# Substitutions in a minibinder against a non-heme iron oxygenase ferredoxin subunit

The target was the ferredoxin subunit of a non-heme iron oxygenase.

Target sequence: MELLRLSTTKEVPPGEMHQFKIKGKELLVVNIDNHFYCLEARCTHAGAPLTEGTLDGDVLTCPWHGSRFRVTDGSIVGGPASKPLNTYKITIKDDQLFVEA

Starting binder sequence: SDEAIAERYIEILDELLKEGKNPEELGAFRRVFVEEFRKAKKVKSRRIRRKKFRKLIRIFRNLMEYIRKQNQ

Co-folded model of the target and the binder:
């Protein structure tokens, strides 16, 4: 596991989600009340870009077919997706966001 | 306007579904798209409302490109 710097915390304000591409992976960083989560950025159903979806509390809704995922652990809240999202550990140091990937 | 374009996209989805194009996928997408369209219309801020319609336009185009590639 390598610790990779993504951005500052201010670049992902509360209630927002931002996509990053690093080491060939597309990652989604979500800020919920200054708690940061990182998930794979493509819906497991059809590969829809989840950064274009909607966030309600800690539930992310895919913009194409409405699959719903729990941001905190990537678990499925509602289909048609049948596989959870992979998650990645976020580390914050000195207002910098790092991911273990 | 971006609202008018998004509304036209709903008409296009209806036409494609009537023609039997990708019925399960476009049906699911239409449900999501129409719901978000209706929510966007209710937003009071004109600036925010326009951003939501621009997002819907982008989402529609991305899905259509995905479907086009599937049919190749």
């Amino acid at each position: 596991m390598e610790l990779l710097r993504l951005s500052t915390t201010k670049e992902v304000p509360p209630g927002e989600m931002h996509q990053f591409k690093i080491k060939g992976k597309e990652l989604l960083v979500v800020n919920i009340d200054n708690h940061f989560y990182c998930l794979e950025a493509r819906c497991t159903h059809a590969g829809a870009p989840l950064t274009e979806g909607t966030l309600d509390g800690d539930v992310l809704t895919c913009p194409w077919h409405g699959s719903r995922f729990r941001v905190t652990d990537g678990s499925i809240v509602g289909g048609p997706a049948s596989k959870p999202l992979n998650t990645y550990k976020i580390t914050i140091k000195d207002d910098q966001l790092f991911v273990e990937a | 306007s971006d609202e008018a374009i998004a509304e036209r996209y709903i008409e296009i989805l209806d036409e494609l579904l009537k023609e039997g194009k990708n019925p399960e996928e476009l049906g699911a997408f239409r449900r999501v798209f129409v719901e978000e369209f209706r929510k966007a219309k209710k937003v009071k801020s004109r600036r925010i409302r326009r951003k939501k319609f621009r997002k819907l336009i982008r989402i529609f185009r991305n899905l259509m490109e995905y479907i086009r590639k599937q049919n190749q």

All structures and binding effects described here were predicted by a model, and experiments might show something different.

## Helices 2 and 3 against target Glu52, Trp64 and His65

The first mutant combined Lys55Gly, Arg58Asn and Tyr66Phe in binder helix 3. In the starting design, which served as the parent, Lys55 lay against target Glu52 and hydrogen-bonded to the backbone of Glu52 and Gly53. Binder Arg58 formed a salt bridge with that glutamate, and Tyr66 touched target Ala46 and Trp64. Predicted binding was greatly reduced. The binder adopted a different pose, with Phe66 against target His45, Ala46 and His65 and no stable contact from Gly55 or Asn58. Losing the polar contacts around Glu52 was a plausible cause, although the three effects could not be separated.

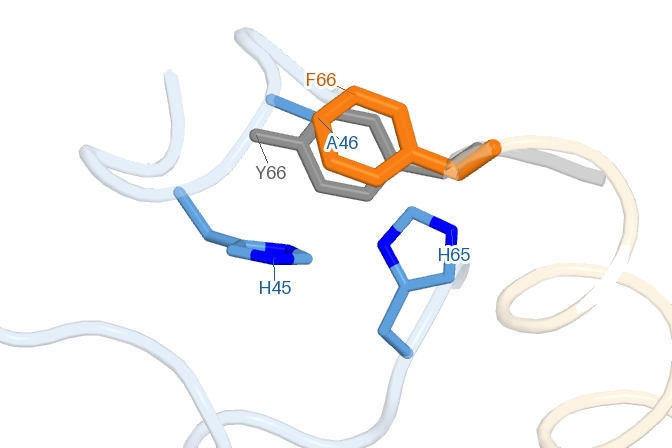
Tyr66Phe with target His45, Ala46 and His65, the parent overlaid on the new pose, showing the old side chain in gray, the new one in orange and target residues in blue. Here and below, any dashes link polar atoms that lie close in one sampled model; only those that persist from model to model count as bonds in the text.

Glu25Gln, Val32Met and Arg58His were introduced together. On helix 2, Glu25 had touched and hydrogen-bonded to target His65, and Val32 had rested against target Pro63 and His65; on helix 3, Arg58 had paired with target Glu52. Predicted affinity decreased sharply. The mutant could not be placed reliably on the target, so there were no contacts to show which substitution was responsible.

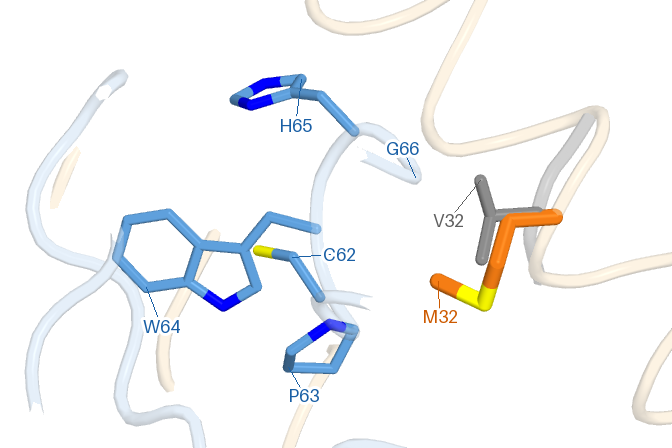
Val32Met, overlaid on the parent's pose, with target Cys62, Pro63, Trp64, His65 and Gly66.

Tyr66Arg alone replaced the binder ring that lay against target Ala46 and Trp64. It was predicted to be very harmful, and the starting design remained the parent. Again no reliable binding pose emerged. A flexible, charged side chain was probably a poor substitute for an aromatic ring on this largely nonpolar patch.

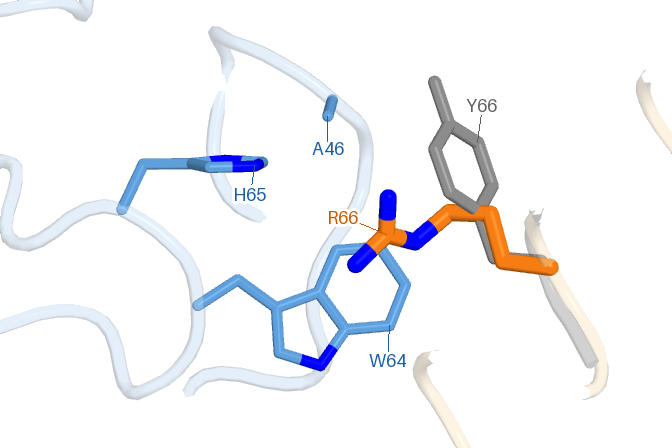
Tyr66Arg, overlaid on the parent's pose, with target Ala46, Trp64 and His65.

Leu63Phe altered another helix 3 residue in contact with target Trp64. This mutant was predicted to bind more tightly and became the parent. Phe63 still met Trp64, while binder Glu25 lost its packing against target His65 but kept its hydrogen bond. A flat ring may have fitted the tryptophan's indole better than the branched leucine did.

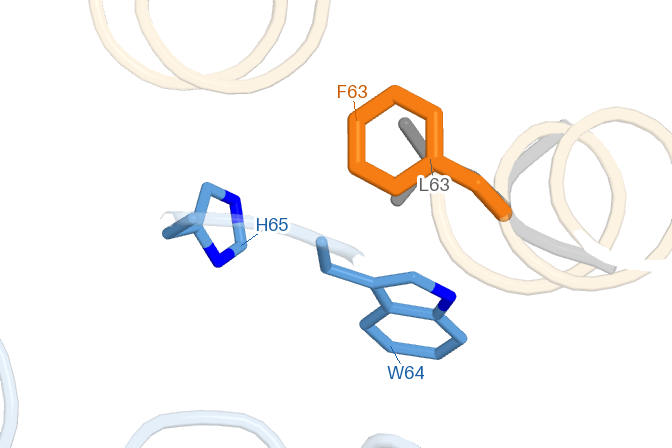
Leu63Phe with target Trp64 and His65.

The next mutant carried Ala28Leu, Arg58Pro and Phe63Lys, at binder positions that contacted target His65, Glu52 and Trp64, respectively. Predicted binding was much reduced. Leu28 stayed against His65, and Lys63 touched Trp64 and hydrogen-bonded to His65, but Pro58 only grazed Glu52. Binder Lys55 also lost its hydrogen bond to the Glu52 backbone, Glu25 its hydrogen bond to His65, and Tyr66 its contact with target Ala46. Besides removing a salt bridge, proline may have distorted helix 3, though losing the ring at position 63 could also have contributed.

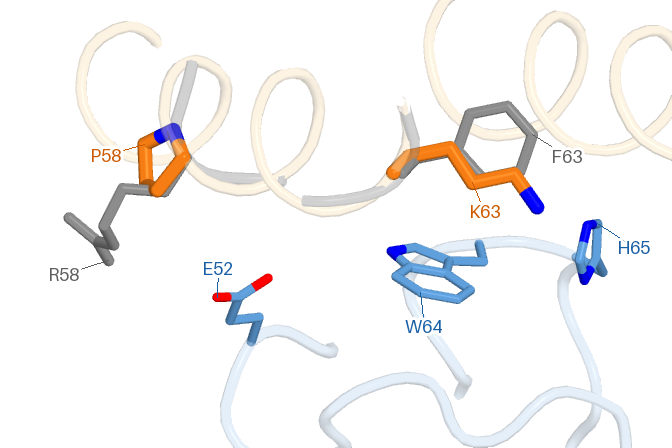
Phe63Lys and Arg58Pro with target Glu52, Trp64 and His65.

Val32Ser put a small polar residue where the parent's valine leaned on target His65. A large decrease in predicted affinity followed. Ser32 made only glancing contact with target Cys62, Pro63, Trp64 and Gly66, suggesting that valine's nonpolar bulk was needed to fill the space beside this loop.

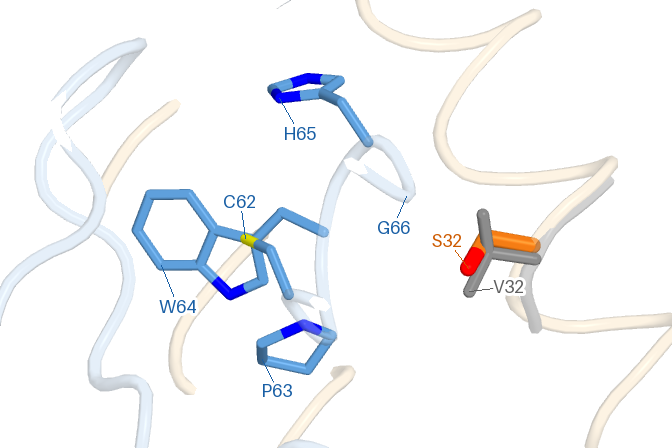
Val32Ser with target Cys62, Pro63, Trp64, His65 and Gly66.

Tyr66Asp exchanged the ring touching target Ala46 and Trp64 for a short acidic side chain. The mutant was predicted to bind far more weakly. Asp66 reached only Trp64, and binder Glu25 traded its hydrogen bond to target His65 for one involving the backbone. Aspartate was probably too small to span the patch, and its charge would have been costly to shield from water.

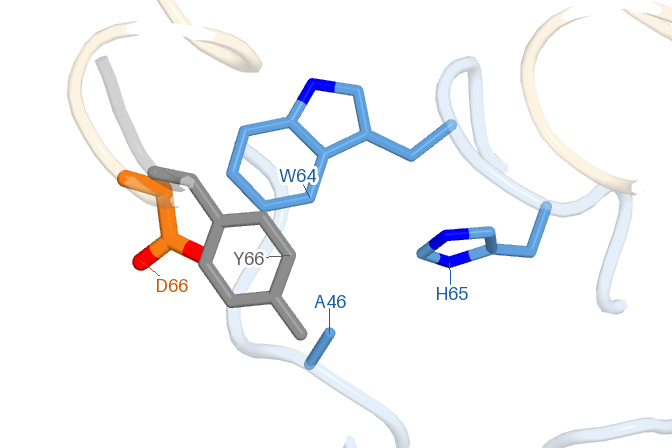
Tyr66Asp with target Ala46, Trp64 and His65.

In helix 2, Phe29Val shortened a side chain that rested on target Trp64. The substitution was predicted to be highly harmful. Val29 nevertheless touched target Trp64 and His65, and binder Glu25 regained its packing against His65. The contacts therefore did not explain the loss, although valine may have covered the tryptophan less fully than phenylalanine.

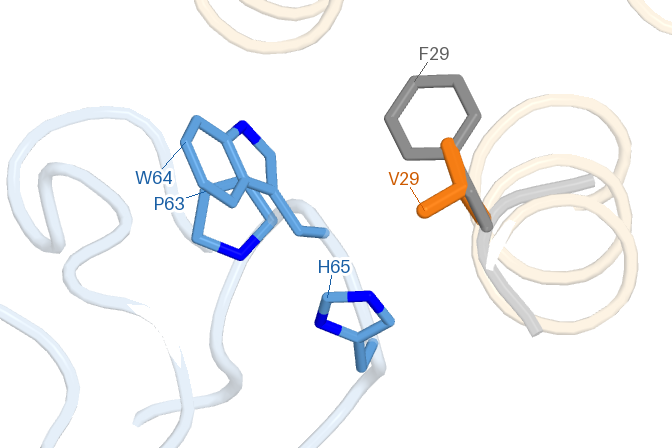
Phe29Val with target Pro63, Trp64 and His65.

## The target's His65 loop and the rim of the interface

Glu25Asp, Asn62Arg and Phe63His were combined in one mutant. In the parent, Glu25 hydrogen-bonded to target His65, Asn62 lay at the fringe of target Pro49 and Trp64, and Phe63 sat against Trp64. Predicted binding was improved, and all three substitutions were carried forward in the new parent. Asp25 rested against His65, Arg62 formed a salt bridge with target Glu52, and His63 touched both Trp64 and His65 while hydrogen-bonding to the latter. Either the added charge pair or a ring able to hydrogen-bond could have helped, but this mutant alone could not assign the gain to any one substitution.

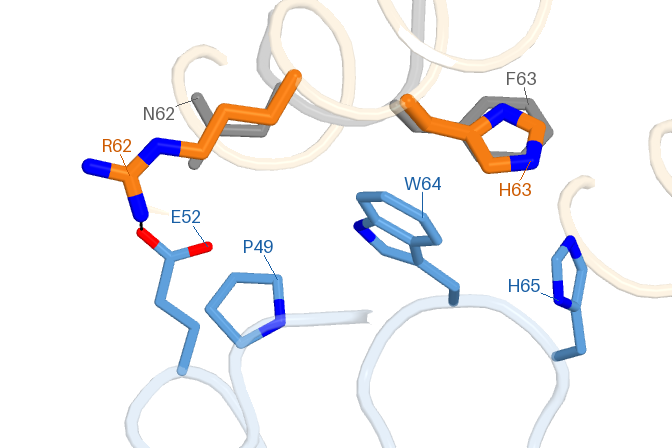
Phe63His and Asn62Arg with target Pro49, Glu52, Trp64 and His65.

Glu36Gln removed a charge from a helix 2 residue that only brushed target Thr54. Predicted binding was essentially unchanged, and the parent was retained. Gln36 made the same marginal contact, consistent with a position too peripheral for its charge to matter much.

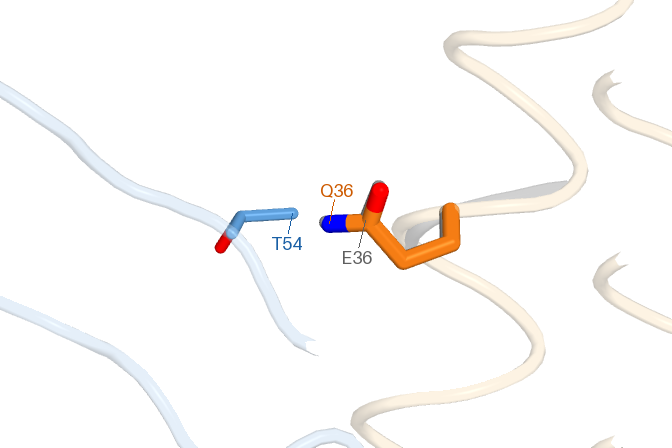
Glu36Gln with target Thr54.

Another mutant joined Asp25Glu and Ala28Leu, both at positions touching target His65, with Ser45Asp, at a binder loop position that had no persistent target contact. Together they were predicted to be harmless but of no clear benefit, and were not kept. Glu25 and Leu28 both met His65, Leu28 also reached target Pro80, and Asp45 remained unengaged. This edge of the interface appeared to have room for longer side chains without rewarding them.

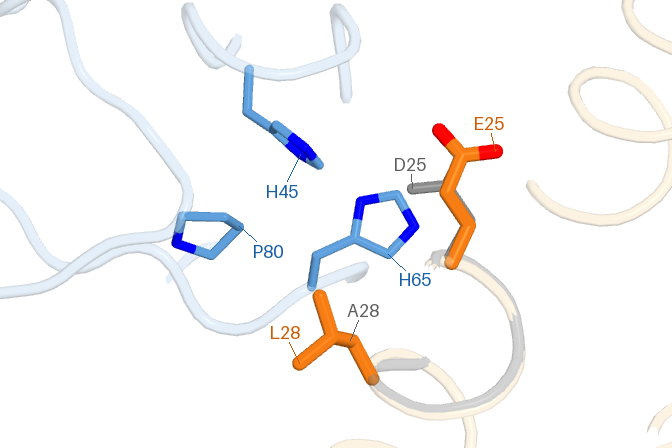
Ala28Leu and Asp25Glu with target His45, His65 and Pro80.

## Binder side chains surrounding target Trp64 and His65

Tyr66Trp enlarged the ring that, in this parent, contacted target Ala46, Trp64 and His65. Predicted affinity stayed about the same, and tyrosine was retained. Binder Trp66 met the same three residues, and binder Arg58 gained packing against target Glu52. Set beside the arginine and aspartate results, this suggested that the site favored a large aromatic side chain without requiring the tyrosine hydroxyl.

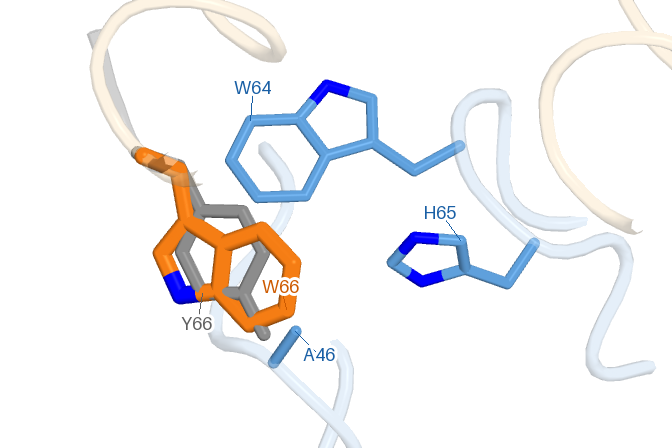
Tyr66Trp with target Ala46, Trp64 and His65.

Phe29Ser replaced the helix 2 ring lying on target Trp64 with a small hydroxyl-bearing side chain. Predicted binding was strongly reduced. Ser29 hydrogen-bonded to the Trp64 backbone, and binder Arg62 gained a contact with target Pro49. Neither apparently made up for the lost aromatic packing, in line with the earlier result for valine at position 29.

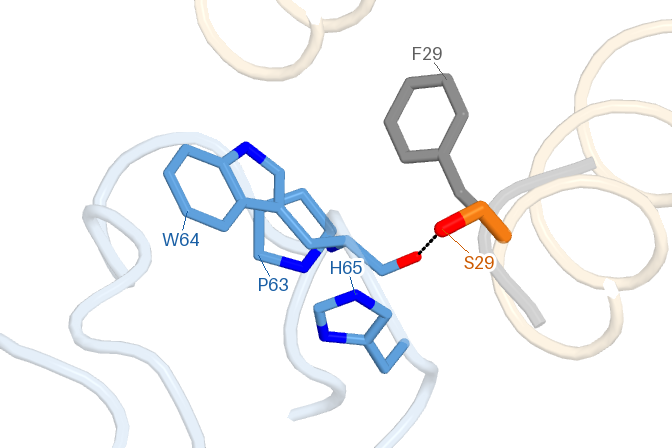
Phe29Ser with target Pro63, Trp64 and His65.

Asp25Leu swapped an acidic binder residue next to target His65 for a nonpolar one. The mutant was predicted to bind about as tightly as the parent and was not adopted. Leu25 kept the His65 contact, which implied that this position did not depend on a negative charge.

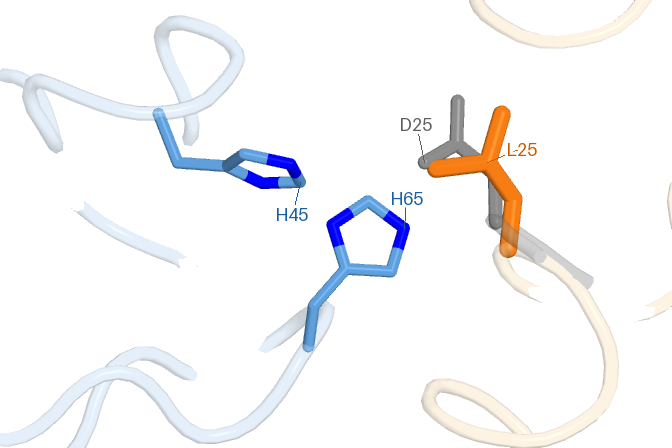
Asp25Leu with target His45 and His65.

Arg62Asn restored the starting residue in place of the arginine paired with target Glu52. There was little change in predicted affinity, and the parent kept Arg62. Asn62 formed no salt bridge and only skimmed target Trp64. The bridge thus seemed dispensable, perhaps because binder Lys55 and Arg58 already engaged Glu52. Together with the tolerance at position 25, this pointed to His63 as the likeliest source of the earlier gain, although Phe63His was never tested alone.

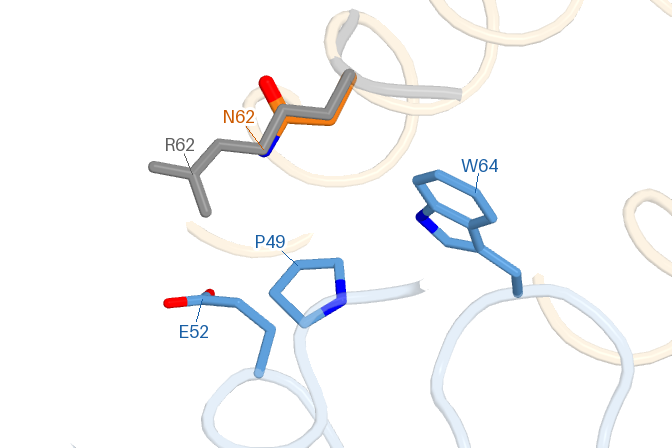
Arg62Asn with target Pro49, Glu52 and Trp64.

Asp25Leu, Phe29Ser and Tyr66Leu were then applied together. Asp25 had touched target His65, Phe29 had touched target Trp64, and Tyr66 had met both of those and target Ala46. The combination was predicted to be very harmful. Leu25 stayed against His65, Ser29 again hydrogen-bonded to the Trp64 backbone, and Leu66 reached only Trp64. Because Phe29Ser had caused a large predicted loss by itself, any additional cost of Tyr66Leu could not be judged.

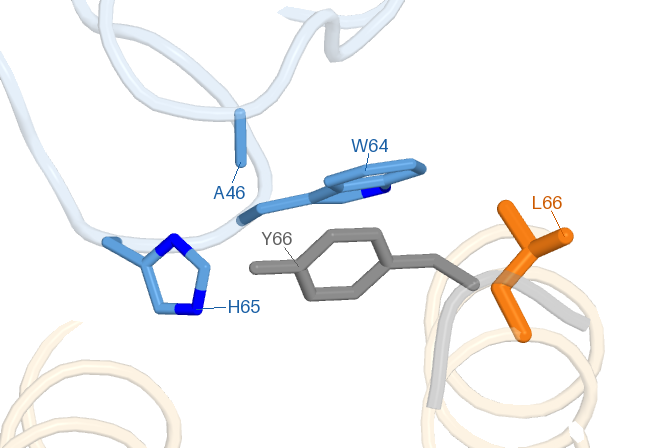
Tyr66Leu with target Ala46, Trp64 and His65.

Arg62Ser placed a short polar side chain where the parent's arginine bridged to target Glu52. Predicted binding was about unchanged, and the substitution was not carried forward. Ser62 hydrogen-bonded to target Trp64 instead. That bond might have offset the lost salt bridge, but since asparagine had been tolerated with neither, position 62 more likely contributed little.

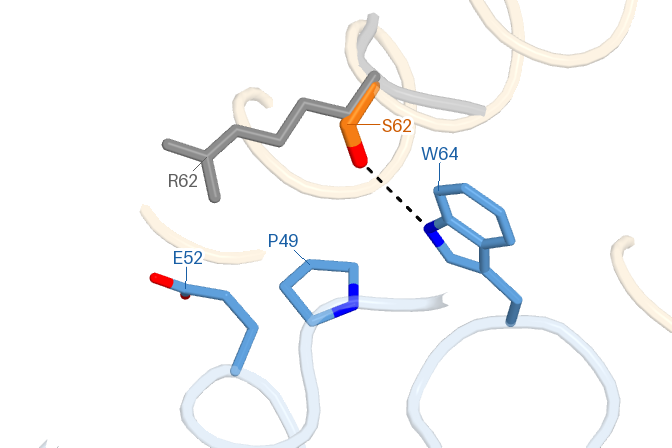
Arg62Ser with target Pro49, Glu52 and Trp64.

## The interface as a whole

The best design carried Glu25Asp, Asn62Arg and Leu63His relative to the start, with position 63 having passed through phenylalanine. Its predicted binding was greatly improved over that of the starting design, and its interface was modelled with confidence.

Final binder sequence: SDEAIAERYIEILDELLKEGKNPEDLGAFRRVFVEEFRKAKKVKSRRIRRKKFRKLIRIFRRHMEYIRKQNQ

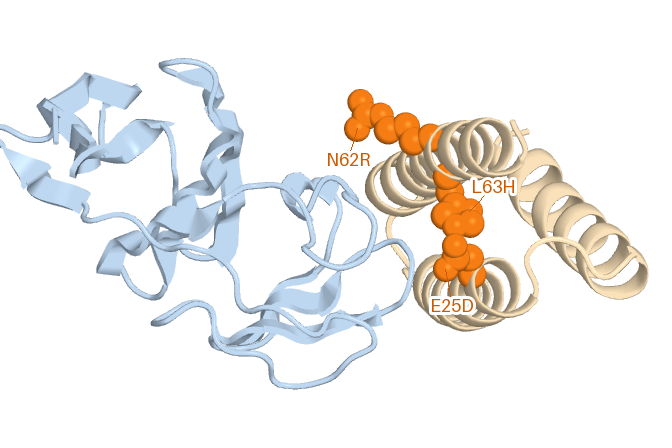
The whole final complex, with the target in pale blue, the binder in pale orange and the side chains that differ from the start as orange spheres.

The predictions favored a binder that surrounded target Trp64 and His65 with rings. These were phenylalanine at binder position 29, tyrosine or tryptophan at 66, where the ring also reached target Ala46, and an aromatic residue at 63. At that position phenylalanine was preferred to leucine, and histidine, which added a hydrogen bond to His65, was probably better still. Binder Val32 supplied compact nonpolar packing beside the same loop.

Around target Glu52, the best design kept binder Lys55 for backbone hydrogen bonds, Arg58 for a salt bridge and Ile59 for packing that extended to target Pro63. Support for these was less direct, since Lys55 and Arg58 were changed only alongside other residues, always with large predicted losses, and Ile59 was never varied. In the best design, binder positions 25, 28, 36, 45 and 62 tolerated the substitutions tried.

The predictions argued against small residues at binder position 29, serine at 32, charged residues at 66 and, less certainly, glycine or proline within helix 3. They favored keeping the aromatic packing on target Trp64 over trading it for a new hydrogen bond.